Designing a minibinder against TolA

An exposed leucine, set on a strand among acidic and basic side chains, marks this site on TolA from Betaproteobacteria. The binder is a 76-residue miniprotein.

Target sequence: MLRAKANRAAAARNQGAIDAYQNAIRTKVRGNLLRPPGLTGNPEAIFEVDQLPTGEVLTIRLKRSSGVPALDDAIERAIRRSSPLPLPTQRELFQRTLELKFRPLDE

Starting binder: HNKRLYRRFEEKEYVFRVRVPREERDAFVREADELFRSSERKSRILSYPLLEIGRGEDYVEYEITLRYRYEYYVLQ

Modelled complex:
């Protein structure tokens, strides 16, 4: 019982740190986004991003389109402009290949 | 109602220059090589030479010339 409770607490702290890392990346990318004219709604795209240990962006792959090609292009350019990406506070959380779920508005 | 998203590919080329602390150099090269050689990436990464282009007191500088296939979608 004590070991399982300690494991759940550690998992919760790790998830919080992972969420903070992902959110820092989204925040930087959103700050570099040039929204296409006439965009309505807040559609989601999913990108796969390969990076160096320094956070430098190498490859960007559109895993799932937002349904709006102009937005997909704008997000890709925003990801590229955001290089180097923020690094996690704990090195163990670094992801060589990131799955980035992204909406143009922070909601 | 009949618009559909079609997948397209584009070859992209980027030149990156990064400075790596001297004490992290060996790990950096190993990790970069592992990423470029991963089976998940072989069909998309066409070329990835990693070249040392300089050294400072506390760092080593690398240039990477990356060529890869970018997947994107268009409406039709």
């Amino acid at each position: 019982m004590l070991r399982a409770k300690a494991n759940r607490a550690a998992a919760a702290r790790n998830q919080g740190a992972i969420d903070a890392y992902q959110n820092a990346i989204r925040t930087k990318v959103r700050g570099n986004l040039l929204r296409p004219p006439g965009l309505t709604g807040n559609p989601e795209a999913i990108f796969e991003v390969d990076q160096l240990p320094t956070g430098e962006v190498l490859t960007i792959r559109l895993k799932r389109s937002s349904g709006v090609p102009a937005l997909d292009d704008a997000i890709e350019r925003a990801i590229r402009r955001s290089s180097p990406l923020p690094l996690p506070t704990q090195r163990e959380l670094f992801q060589r290949t990131l799955e980035l779920k992204f909406r143009p508005l922070d909601e | 109602h009949n618009k559909r998203l079609y997948r397209r590919f584009e070859e992209k080329e980027y030149v990156f220059r990064v400075r790596v602390p001297r004490e992290e150099r060996d790990a950096f090269v190993r990790e970069a090589d592992e990423l470029f050689r991963s089976s998940e990436r072989k069909s998309r990464i066409l070329s990835y030479p990693l070249l040392e282009i300089g050294r400072g007191e506390d760092y080593v500088e690398y240039e990477i010339t990356l060529r890869y296939r970018y997947e994107y979608y268009v409406l039709q």

That leucine is TolA L58, which initially meets the binder's first strand, helix and third strand. Below, target residues are labelled TolA, and all others are the binder's. Every structure and effect described comes from a computed model of the interface, not from measurement.

1. Problem: Y14, on the first strand, lies against TolA R80, and helix residue A32 grazes TolA L52. What do Y14->R and A32->S do? Solution: Predicted affinity falls relative to the start. R14 pairs with TolA E56 and hydrogen-bonds to the backbone of TolA V57 and L58, but K12 loses its salt bridge to TolA E76. Serine may suit its nonpolar surroundings poorly, though neither mutation is isolated.

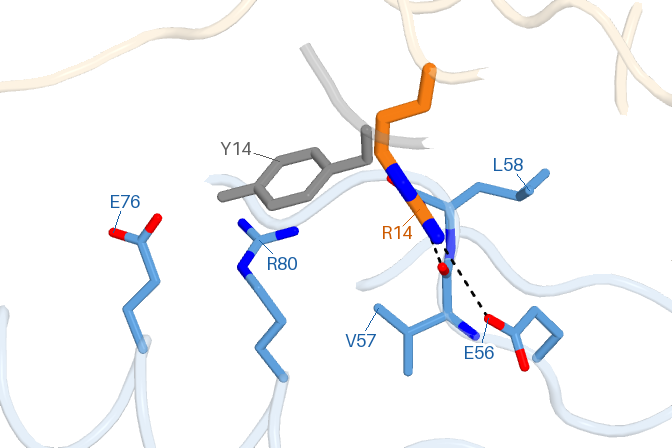
Y14->R near TolA E56, V57, L58 and R80, with the old side chain gray, the new orange and the target blue. Throughout, dashed lines are the polar contacts of just the one model drawn; the text goes by what most predictions agree on, which may be fewer bonds.

2. Problem: A32 and third-strand I64 both brush TolA L52. What if A32->S accompanies I64->V? Solution: This is a far poorer predicted binder, with no reliable placement on TolA. Serine is common to both setbacks, casting suspicion on it.

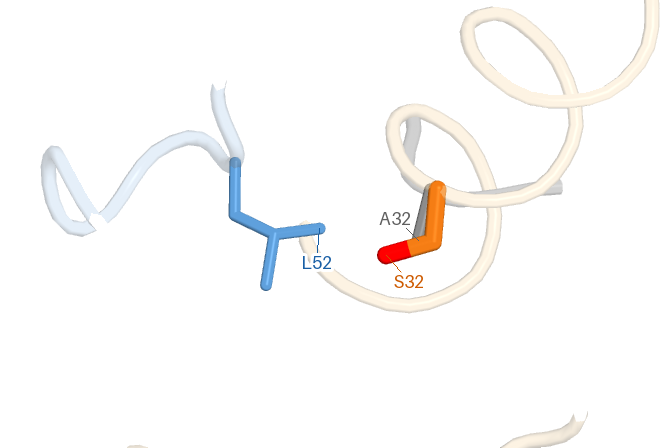
A32->S beside TolA L52, overlaid on the earlier pose.

3. Problem: First-strand V18 rests on TolA E56, while I64 skims TolA L52. How do V18->I and I64->G fare? Solution: The modelled interface deteriorates sharply, leaving no dependable contacts to read. Glycine may destabilize the third strand.

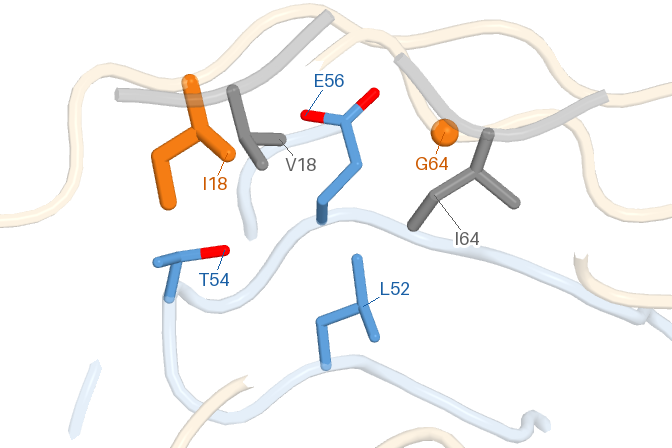
V18->I and I64->G on the earlier pose, near TolA L52, T54 and E56.

4. Problem: Helix residues S38 and S39 make no lasting contact, and third-strand Y70 touches TolA I60 and E76. What follows from S38->E, S39->L and Y70->R? Solution: Predicted affinity rises, and this replaces the start as the best design so far. E38 forms a salt bridge with TolA R96, L39 leans on TolA D50, and R70 pairs with TolA D73 and E76. Complementary charges probably help, but the credit cannot be divided.

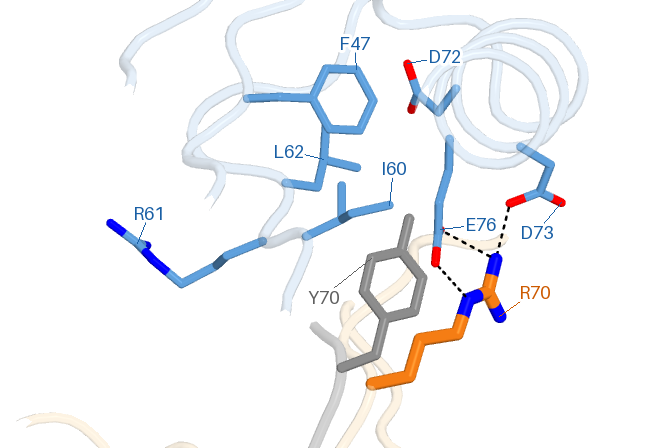
Y70->R with TolA I60, D73 and E76.

5. Problem: In the helix, E31 touches TolA P53, and L35 meets TolA L58 and R96. R70 pairs with TolA D73 and E76. What about E31->I, L35->F and R70->E? Solution: They are expected to reduce affinity greatly, and the binder's position becomes uncertain. Repulsion between E70 and the two target acids is one plausible cause.

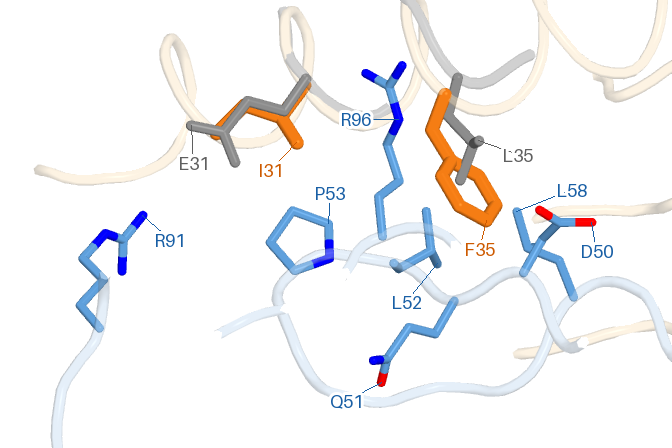
L35->F and E31->I on the earlier pose, near TolA P53, L58 and R96.

6. Problem: Y14 still rests against TolA R80. What does Y14->R do alone? Solution: The design is predicted to bind more tightly and becomes the best design so far. R14 keeps that contact and hydrogen-bonds to the backbone of TolA V57 and L58. These bonds apparently outweigh the nearby like charge and Y68's lost hydrogen bond to TolA R80. This further implicates A32->S in design 1, although the backgrounds differ.

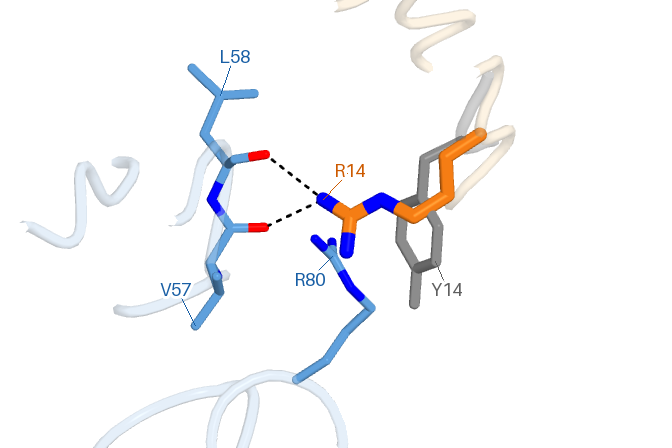
Y14->R with TolA V57, L58 and R80.

7. Problem: L35 contacts TolA D50, L58 and R96, and third-strand L66 also meets TolA L58. How do L35->I and L66->V compare? Solution: Predicted affinity falls steeply. I35 lies against TolA P53 and R96, V66 scarcely reaches TolA L58, and R14 loses both backbone bonds. Withdrawing from the target leucine at both positions may be too costly.

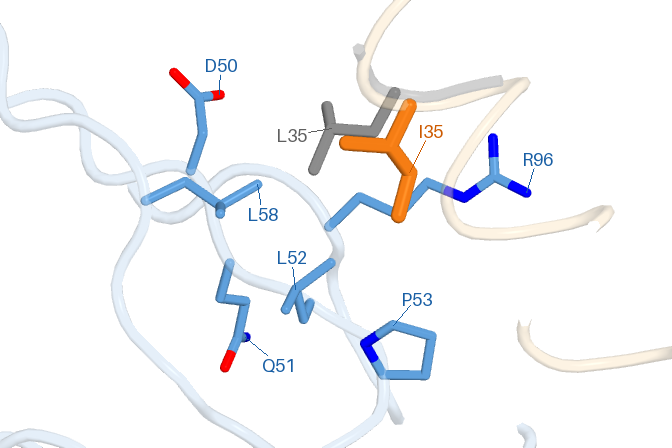
L35->I among TolA D50, P53, L58 and R96.

8. Problem: E31 touches TolA P53, and helix residue F36 covers TolA L52 and L58. What comes of E31->K and F36->W? Solution: The design is predicted to bind far more weakly, with no trustworthy arrangement. Tryptophan may crowd the leucines, or lysine may repel TolA R96.

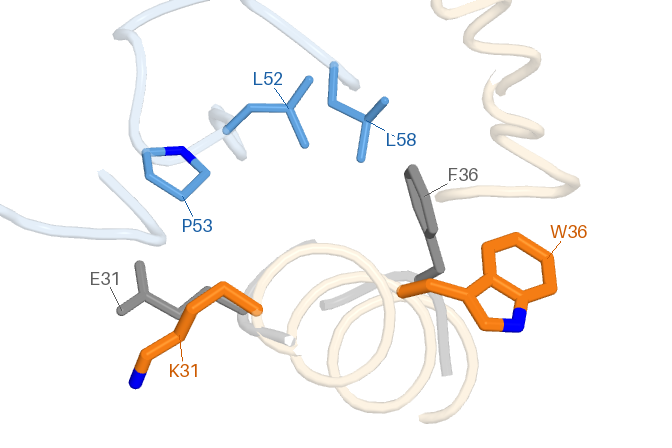
F36->W and E31->K on the earlier pose, near TolA L52, P53 and L58.

9. Problem: First-strand L5 sits on TolA G67 and P69, and E38 pairs with TolA R96. What do L5->S and E38->Q change? Solution: The modelled interface deteriorates markedly. S5 has no stable partner, and Q38 holds TolA R96 by a hydrogen bond only. Lost nonpolar contact and lost charge pairing could both contribute.

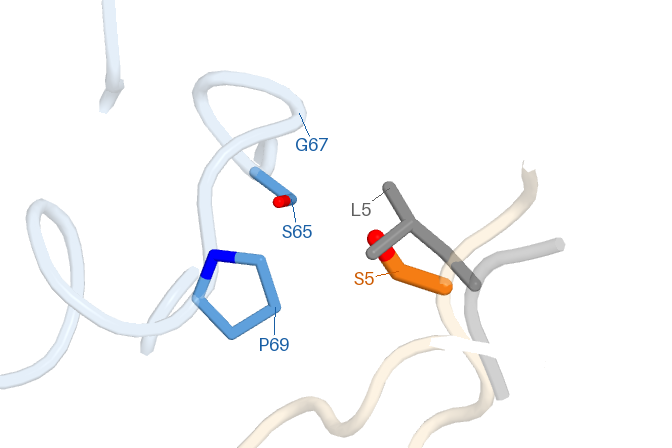
L5->S near TolA S65, G67 and P69.

10. Problem: I64 only grazes TolA L52. Does I64->L matter? Solution: This mutation alone is expected to reduce affinity greatly. L64 brushes TolA L58, R14 loses its backbone bonds, and V18 leaves TolA E56. Despite gains elsewhere, losing a strand-favoring, beta-branched side chain may disturb the binder's own packing.

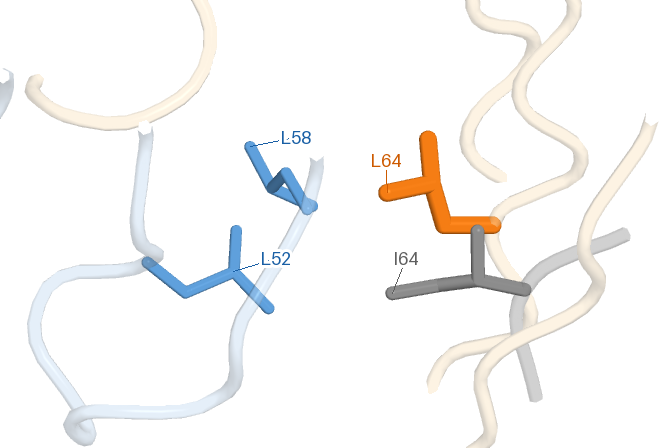
I64->L beside TolA L52 and L58.

11. Problem: Helix residue E34 pairs with TolA R96, and loop residue I45 skims TolA T59. What about E34->D and I45->L? Solution: Predicted affinity is essentially unchanged, and neither is kept. The shorter D34 hardly reaches TolA R96, while L45 settles against TolA T59. The effects may cancel, or both may be small.

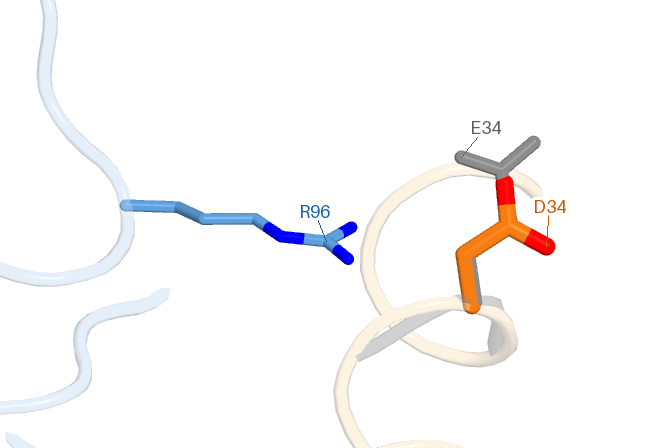
E34->D with TolA R96.

12. Problem: Helix residue F28 covers TolA L52, P53 and T54; L35 meets TolA D50, L58 and R96; third-strand L75 brushes TolA P69. How do F28->L, L35->F and L75->Y fare? Solution: They give a much poorer predicted binder. Y75 hydrogen-bonds to the backbone of TolA G67, and F35 retains TolA L58 and R96, but L28 loses steady contact and E34 its salt bridge. The missing ring at 28 is a likely contributor.

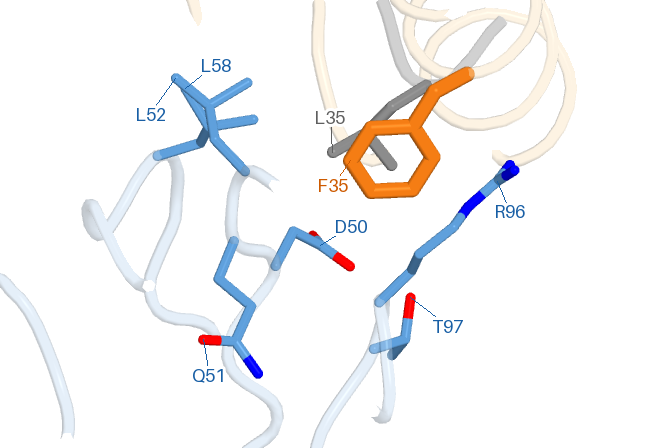
L35->F among TolA D50, L58 and R96.

13. Problem: L5 meets TolA G67 and P69, F28 spans TolA L52 to T54, and L66 touches TolA L58. What follows from L5->A, F28->N and L66->Q? Solution: Predicted affinity falls a long way. A5 disengages and N28 keeps only TolA P53, although Q66 still touches TolA L58 and bonds to its backbone. That bond probably cannot repay the lost hydrophobic surface.

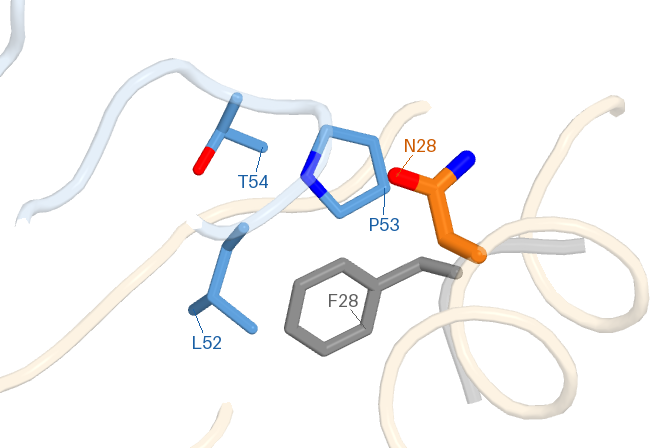
F28->N beside TolA L52, P53 and T54.

14. Problem: R14 bonds to the backbone of TolA V57 and L58, F36 covers TolA L52 and L58, and third-strand Y68 grazes TolA R80. What do R14->I, F36->Y and Y68->F do? Solution: The modelled interface deteriorates severely, and no convincing complex emerges. Isoleucine cannot supply arginine's hydrogen bonds, and Y36 may bury a hydroxyl among leucines.

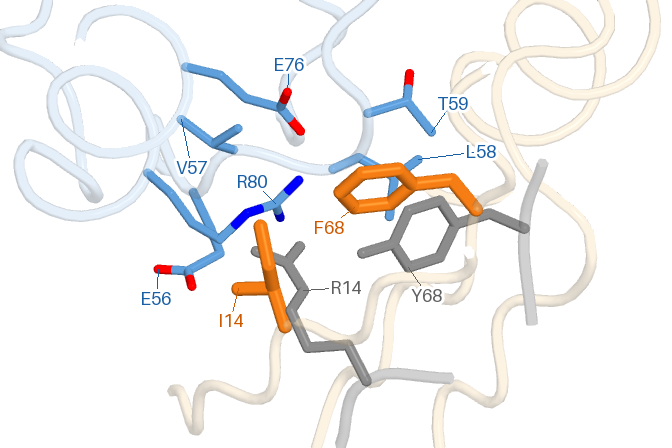
R14->I and Y68->F on the earlier pose, near TolA V57, L58 and R80.

15. Problem: First-strand F16 lies on TolA E56 and L58. What is the effect of F16->V? Solution: Predicted affinity holds about steady, and F16 stays. V16 touches only TolA E56, and L35 leaves TolA D50. The ring seems dispensable, perhaps because other residues still cover TolA L58.

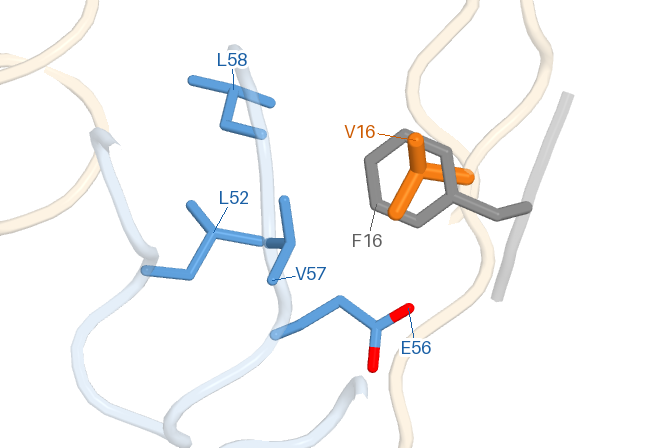
F16->V near TolA E56 and L58.

16. Problem: L35 contacts TolA D50, L58 and R96, while I64 skims TolA L52. What if L35->I joins I64->V? Solution: The pair is expected to enhance affinity, making this the best design so far. I35 meets TolA P53 and R96, and V64 has no lasting target contact. Salt bridges form from R14 to TolA E56 and from E31 to TolA R96, while E38 loses its own and R14 its bond to TolA L58. Subtle repacking may explain the gain. I35 also appears in design 7, which points to L66->V as the liability there.

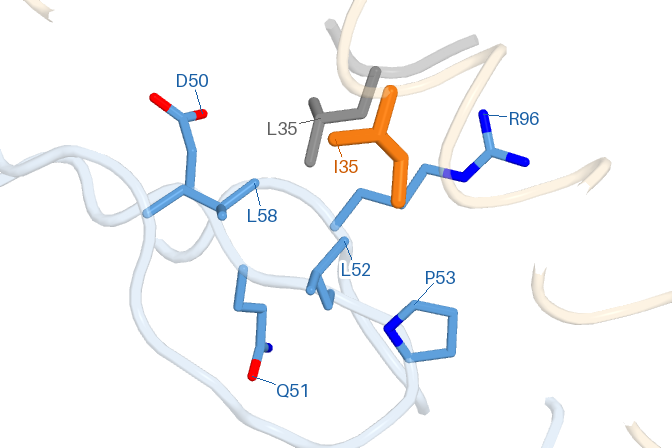
L35->I with TolA D50, P53, L58 and R96.

17. Problem: First-strand R7 lies near TolA R61, third-strand E71 rests against that arginine, and helix residue A27 has no steady partner. What about R7->K, A27->Q and E71->P? Solution: The design is predicted to bind much more weakly. K7 keeps the like-charge encounter, Q27 grazes TolA R91, P71 only brushes TolA I60, and E31 loses its salt bridge. Proline, lacking a backbone NH, may disrupt the strand.

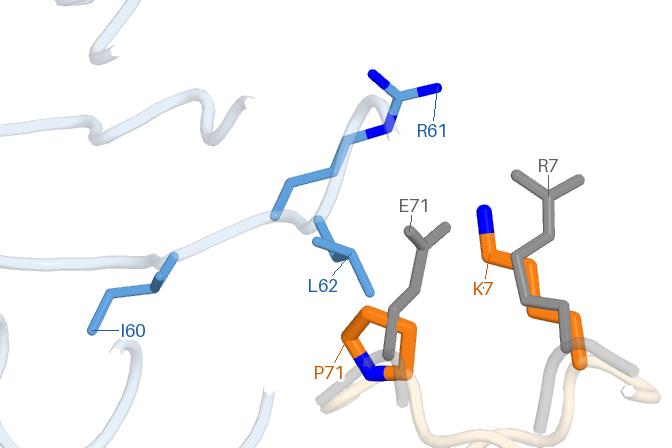
E71->P and R7->K near TolA I60, R61 and L62.

The best overall is design 16, a far better predicted binder than the start. It carries Y14->R, L35->I, S38->E, S39->L, I64->V and Y70->R.

Final binder: HNKRLYRRFEEKERVFRVRVPREERDAFVREADEIFRELERKSRILSYPLLEIGRGEDYVEYEVTLRYRREYYVLQ

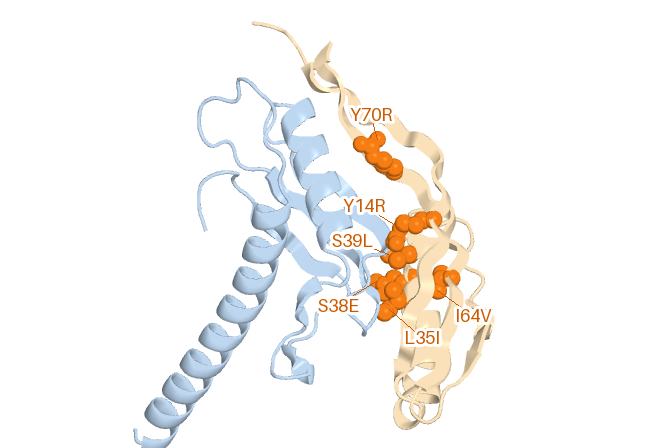
The final complex, with TolA pale blue, the binder pale orange and mutated side chains as orange spheres.

The predictions favor a hydrophobic center with a charge-matched rim. F28 covers TolA L52 to T54, while F36, L39 and L66 surround TolA L58 and L5 rests on TolA P69. Arginine at 14 reaches TolA E56 and the adjoining backbone, arginine at 70 meets TolA D73 and E76, and helix glutamates face TolA R96. Position 16 tolerates valine, and position 64 appears to need beta branching, with valine favored alongside I35.

The predictions disfavor leucine at 64. With less certainty, because these mutations come in combinations, they also argue against smaller or polar residues at 5, 28 and 66, serine at 32, larger rings at 36, glycine at 64, an acid at 70 and proline at 71.